Researcher: The target is methylated-DNA--protein-cysteine methyltransferase: MTTSTNTSSHTDPTTEPSGTIGLPVASAPVYSTIIDTEIGPVLLNSDGTHLTGLYLDVSEAIDARLHKTFGVDPTPADDLEIFERTKAQLGEYFAGERTRFDLPLAAKGTEFQRQVWQALTQIPYGSTAGYGELAEMLGRPGAARAVGAANGKNPISIIVPCHRVIGADGSMTGYAWGEANKRHLLTLENSL

The starting minibinder is: SEEEMLEKAREYFKENLEKYREKIEKIMEKNGIDIDPEELLDMGFEEFADFLADKMYDFFKKKGKADEFDKAFNNGDVEKLIELLEEFLEA

In silico complex, binder last:
Amino acid sequence: MTTSTNTSSHTDPTTEPSGTIGLPVASAPVYSTIIDTEIGPVLLNSDGTHLTGLYLDVSEAIDARLHKTFGVDPTPADDLEIFERTKAQLGEYFAGERTRFDLPLAAKGTEFQRQVWQALTQIPYGSTAGYGELAEMLGRPGAARAVGAANGKNPISIIVPCHRVIGADGSMTGYAWGEANKRHLLTLENSL
Amino acid sequence: SEEEMLEKAREYFKENLEKYREKIEKIMEKNGIDIDPEELLDMGFEEFADFLADKMYDFFKKKGKADEFDKAFNNGDVEKLIELLEEFLEA
Repeated sequence: MTTSTNTSSHTDPTTEPSGTIGLPVASAPVYSTIIDTEIGPVLLNSDGTHLTGLYLDVSEAIDARLHKTFGVDPTPADDLEIFERTKAQLGEYFAGERTRFDLPLAAKGTEFQRQVWQALTQIPYGSTAGYGELAEMLGRPGAARAVGAANGKNPISIIVPCHRVIGADGSMTGYAWGEANKRHLLTLENSL
Repeated sequence: SEEEMLEKAREYFKENLEKYREKIEKIMEKNGIDIDPEELLDMGFEEFADFLADKMYDFFKKKGKADEFDKAFNNGDVEKLIELLEEFLEA
């Protein structure tokens, strides 16, 4: 008559503050495709399992930047499951039918950058946050400018919602794809 | 601006590469950067600078100076950031 619930070890307290876990680290290989969206063509990157990039401008300058970021040439792969899922969910998002993305993500960046990008995913659809507010959430209340710099380097636009971050004065500056695109996304989300 | 801060850091490394070469190479090795330090100044310096900032933050956090580091970066205080960089490299 022995209940076999075994307390096998002490619960180790983590030394890390809550909310400091960043996006997983992206690595090679790099697969890519271009899809059409309501806001124009976008380039997607993946390692085969995770979405690792979403870029709103597929020009030659963007391609050169991608090569520098990963150090490898991307391999075209139009039919990966992750790309099909991303296309479907973006379609629903632009139709106003989706407010949360359900996609496995990974990113190339420093630990701090990946922590910022993870924190961005916590900003709800229809809401905005300030850079200082995010810095406080990360346990670095004096680091608003560092957060802003990381926000501007977000590799997975829209899905990691860097467009939902605004300046303390309500300014729309600092969006990698321009103020017009940022305003469009925020208007779609009814955040303005 | 962030561009100005980056260029001042690049100039500092260019002028001080030989003095800190061994430490810079160790940091590069630990972060998987497999190019000569001289090539770093011409390409990939922004990515290295991002890594460097993370390492500096960790270092100054252990010394109870995390707020001083973050404030210097937040204010764009290039001279203070160079002082902190020098302290980090000399440790």

Modeller: All structures and binding outcomes here are computational estimates, and none has been measured.

Researcher: What does D54N/Y57F/N74H do?

Modeller: It is predicted to weaken binding greatly, leaving no reliable pose. In the parent, Asp54 hydrogen-bonds to the target's Thr110 and the backbone of Glu111 and Phe112. Binder Tyr57 rests against target Arg140, and Asn74 bonds to the backbone of target Arg145. Losing aspartate's charge could weaken its bonds, but any of the changes may be responsible.

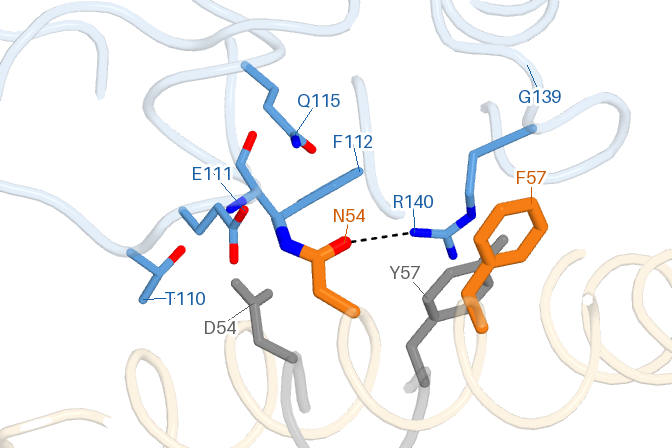
D54N and Y57F near target Thr110, Glu111 and Arg140, with old side chains gray, new ones orange and target residues blue. Dashes in these pictures mark polar contacts in a single prediction; the text goes by what most predictions agree on, which may be fewer bonds.

Researcher: And E2D/D70F/N74D?

Modeller: This is predicted to be very harmful, with no dependable pose. The parent's Asp70 forms a salt bridge with target Arg140, which phenylalanine cannot do. That is a plausible cause, though not an isolated one.

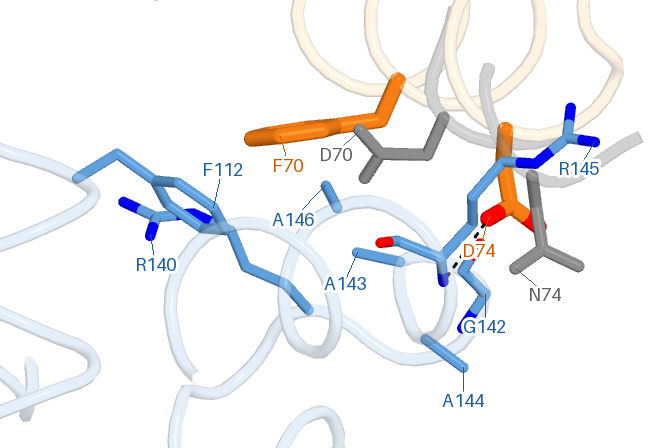
N74D and D70F beside target Arg140 and Arg145.

Researcher: How about E46Y/Y57W/N74W?

Modeller: The variant is predicted to bind far worse, and its placement is uncertain. Binder Glu46 gives up the charge that pairs with target Lys153, while the tryptophans may be too bulky beside the target's arginines.

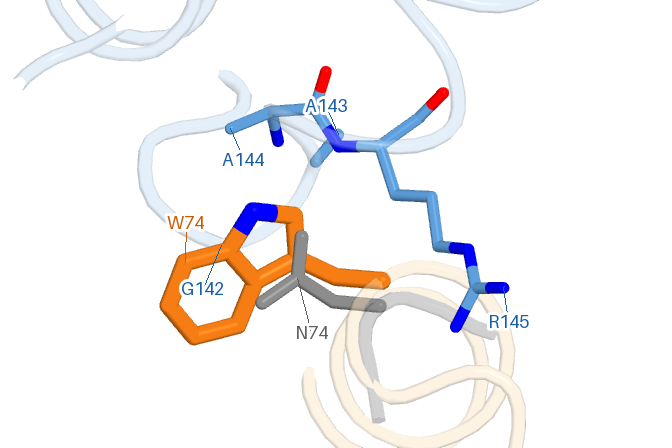
N74W overlaid on the parent's pose near target Ala144 and Arg145.

Researcher: What about E46D/F51I/Y57L?

Modeller: Binding is predicted to weaken sharply, again without a trustworthy pose. The binder loses the rings that lie against target Thr110 and Arg140, and its acid facing Lys153 shortens. The smaller side chains may fall short of their partners.

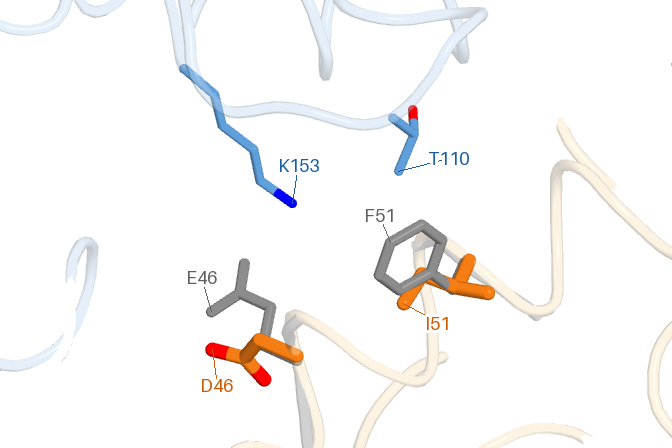
F51I and E46D overlaid on the parent's pose near target Thr110 and Lys153.

Researcher: What does D54E do alone?

Modeller: It is predicted to be harmful. Binder Glu54 keeps the backbone bonds but loses the hydrogen bond to target Thr110 and presses against target Glu111, another negative charge. Aspartate's shorter reach seems to fit better.

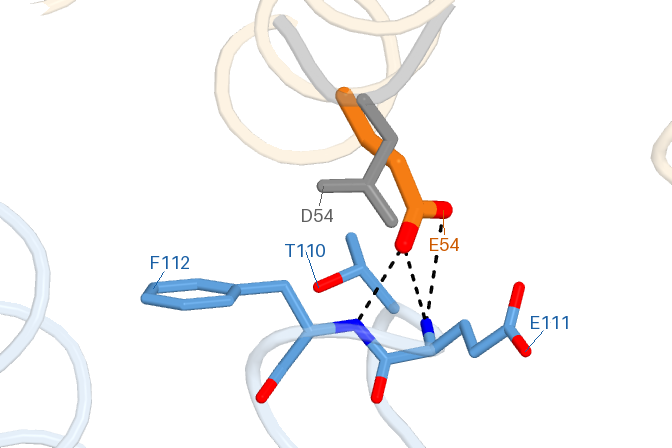
D54E beside target Thr110, Glu111 and Phe112.

Researcher: And E47R/D54L/F73Y?

Modeller: That variant is predicted to bind much worse, with no convincing pose. Reversing binder Glu47's charge rules out its salt bridge with target Lys108, and leucine's side chain cannot make Asp54's hydrogen bonds. Either could matter, as could the hydroxyl added at binder position 73.

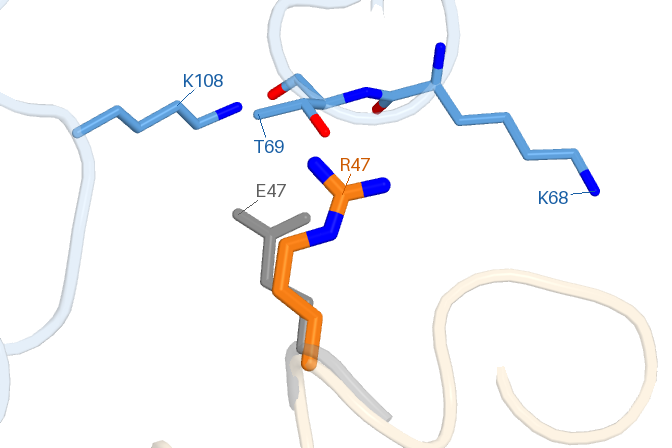
E47R overlaid on the parent's pose near target Lys68, Thr69 and Lys108.

Researcher: How does D50E/F51Y/D54T fare?

Modeller: It is predicted to be severely harmful, and no clear pose emerges. The parent's Asp50 both hydrogen-bonds to target Gln113 and pairs with Lys153. Lengthening it while altering both binder residues that touch Thr110 may upset this polar patch.

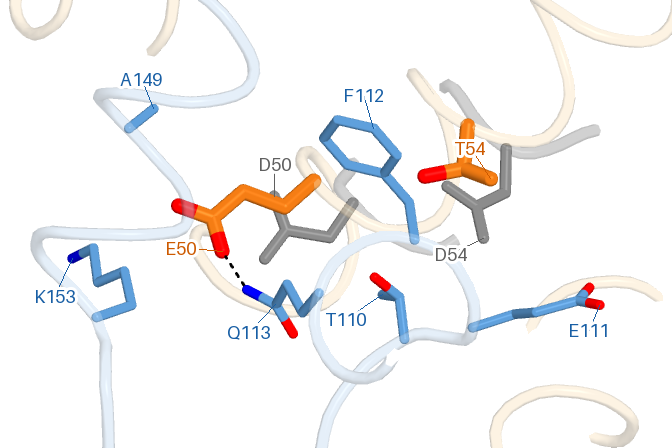
D50E and D54T near target Thr110, Gln113 and Lys153.

Researcher: What about E2D alone?

Modeller: It is predicted to strengthen binding. Binder Glu2, in the first helix, only grazes target Arg145, whereas Asp2 forms a salt bridge with it, presumably because its charge is better placed. Elsewhere, binder Glu46 settles against Lys153, and Glu47 trades target Lys108 for a hydrogen bond to Thr69. This becomes the parent.

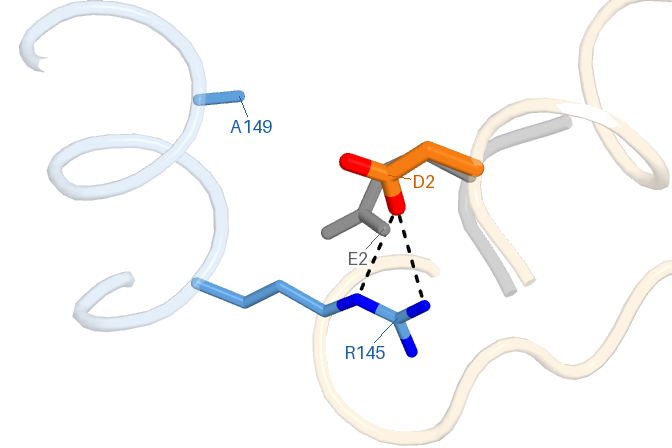
E2D near target Arg145 and Ala149.

Researcher: And D54E/F73Y/G76L?

Modeller: This is predicted to bind worse. Binder Leu76 gains packing on target Arg145, and Tyr73 keeps phenylalanine's contacts. Glu54, however, again drops the Thr110 hydrogen bond and crowds target Glu111, making it the likeliest cause.

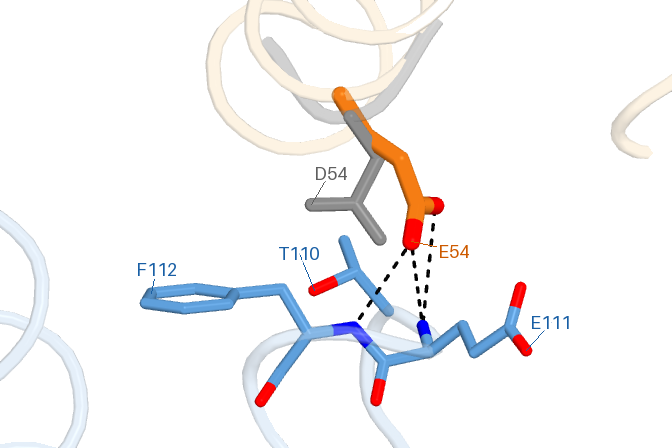
D54E with target Thr110, Glu111 and Phe112.

Researcher: What does I24A/N74D/G76L do?

Modeller: It is predicted to be helpful. Binder Asp74 bonds to the backbone of target Ala144 as well as Arg145, at the start of a helix, where exposed amides often welcome a negative charge. Leu76 lies against Arg145, which glycine scarcely reached. Binder position 24 has no lasting target contact with either residue.

Farther away, binder Asp34 engages target Thr69 and Phe70, Glu47 switches from Thr69 to a salt bridge with Arg65, and Asp54 loses its Thr110 hydrogen bond. No single change can take the credit, and all three pass into the new parent.

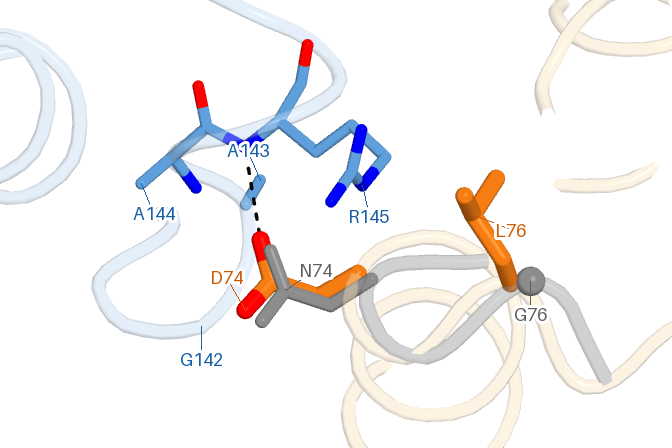
N74D and G76L beside target Ala144 and Arg145.

Researcher: How about I27V/D54E/F73Y?

Modeller: Binding is predicted to weaken. Binder position 27 stays off the interface, Tyr73 adds contact with target Ala146, and Glu54 adds a bond to target Phe112's backbone. But Glu54 also presses on Glu111, and binder Asp34 no longer rests on target Phe70, which may outweigh the gains.

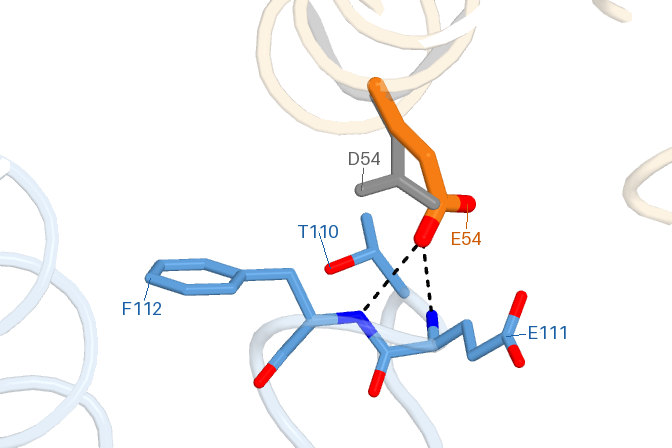
D54E against target Thr110, Glu111 and Phe112.

Researcher: And F73Y by itself?

Modeller: It is predicted to be harmless, leaving binding about the same. The binder's ring moves its contact from target Arg145 to Ala146, and the hydroxyl makes no hydrogen bond to the target. Either ring seems acceptable, and the parent keeps phenylalanine.

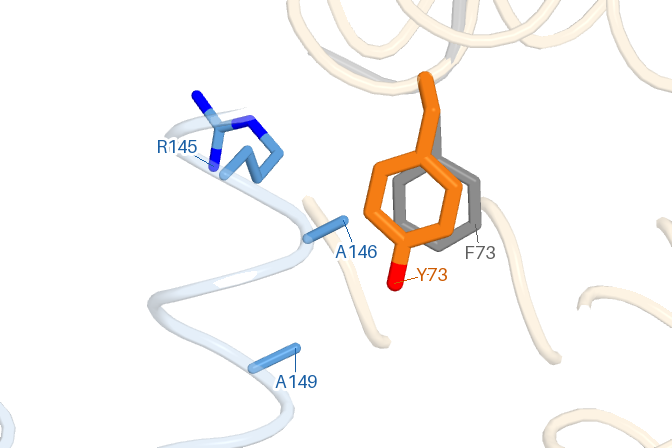
F73Y near target Arg145, Ala146 and Ala149.

Researcher: What about N31L/D34E/D70R?

Modeller: It is predicted to bind far worse, with no credible pose. Binder Asn31 only brushes target Phe70, while Asp34 lies against it and bonds backbone to backbone with Thr69. Binder Arg70 would replace the salt bridge to target Arg140 with repulsion. That is a likely problem, though the other changes may contribute.

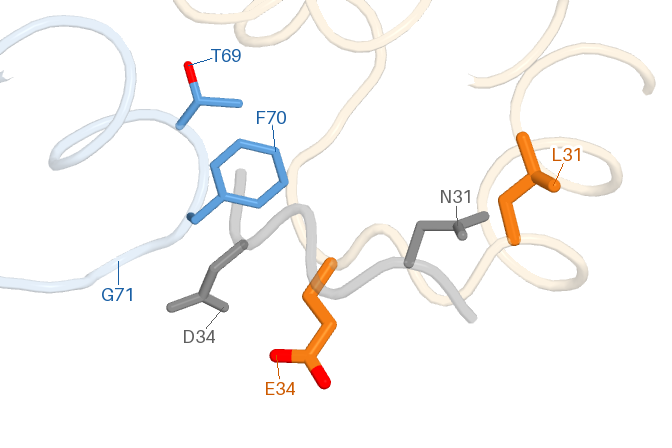
D34E and N31L overlaid on the parent's pose near target Thr69, Phe70 and Gly71.

Researcher: What does D54E alone do in this parent?

Modeller: It is predicted to be very harmful. Binder Glu54 gains hydrogen bonds to target Thr110 and Phe112, so missing local bonds cannot be the general explanation. It still presses on Glu111, and binder Ile33 and Asp34 lose their hold on target Thr69 and Phe70. The extra length may shift the binder at that patch's expense.

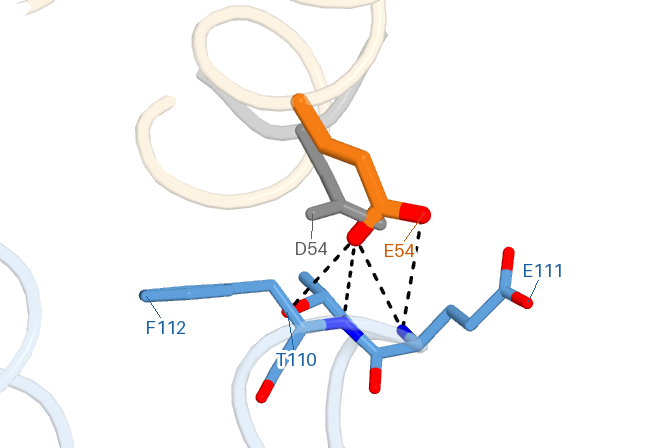
D54E next to target Thr110, Glu111 and Phe112.

Researcher: And K61R?

Modeller: It is predicted to weaken binding greatly. Neither lysine nor arginine at this third-helix position touches the target consistently, yet the binder's Ile33 and Asp34 again lose their contacts with target Thr69 and Phe70. The local contacts don't explain why.

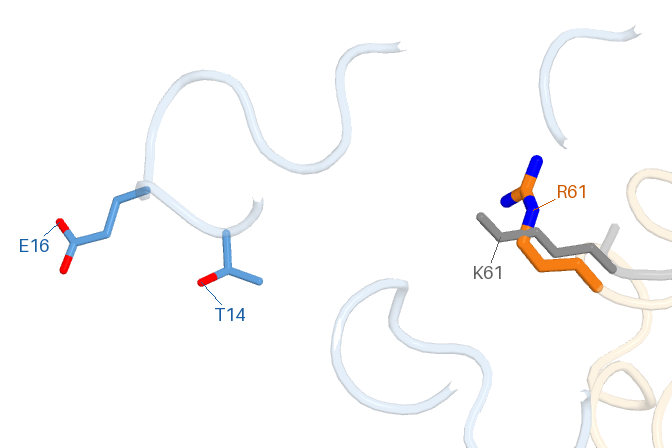
K61R with target Thr14 and Glu16.

Researcher: How does M43L/D54E/K61E fare?

Modeller: It is predicted to bind worse. Binder Leu43 loses methionine's packing on target Lys68, Glu61 has no steady target contact, and Glu54 adds hydrogen bonds but again crowds Glu111. Binder Asp34 also lets go of target Thr69 and Phe70, and Glu47 of Leu66, so the loosening of that patch may be the cost.

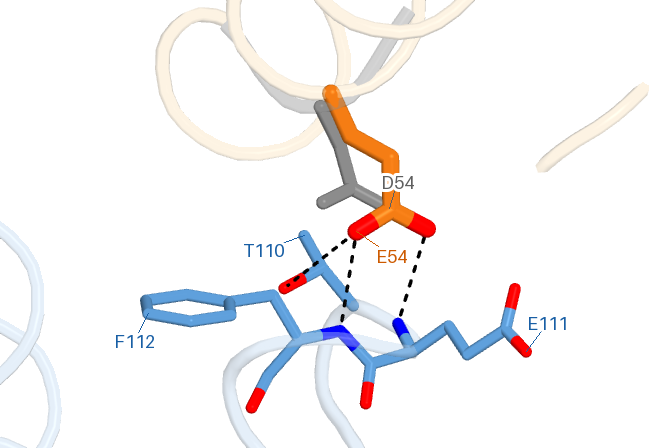
D54E alongside target Thr110, Glu111 and Phe112.

Researcher: Which design is best overall?

Modeller: The one carrying E2D/I24A/N74D/G76L, which has a confidently modelled interface and is predicted to bind far better than the start: SDEEMLEKAREYFKENLEKYREKAEKIMEKNGIDIDPEELLDMGFEEFADFLADKMYDFFKKKGKADEFDKAFDNLDVEKLIELLEEFLEA

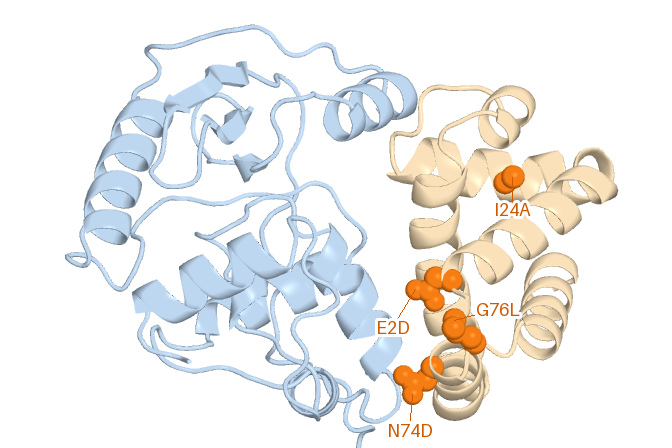
The final complex, with the target pale blue, the binder pale orange and side chains that differ from the start as orange spheres.

Researcher: What does this target want from a binder?

Modeller: The predictions favor acids facing its positive residues: binder Asp2 with Arg145, Glu47 with Arg65, Glu46 and Asp50 with Lys153, and Asp70 with Arg140. They favor short aspartates against its backbone, with Asp54 at Glu111 and Asp74 at Ala144 and Arg145.

In the best model, binder Phe51 covers target Phe70 and Thr110, Tyr57 lies on Arg140, and Phe73 and Leu76 lie on Arg145, with tyrosine also tolerated at 73. Binder residues 33 to 35 and Met43 hold the target's stretch from Lys68 to Gly71. Most of these preferences are inferred from contacts or combined changes.

The predictions argue against glutamate at binder position 54 and arginine at 61 and, less directly, against removing or reversing the charges in the salt bridges. They also warn against gaining local hydrogen bonds while losing the contacts around target Thr69 and Phe70.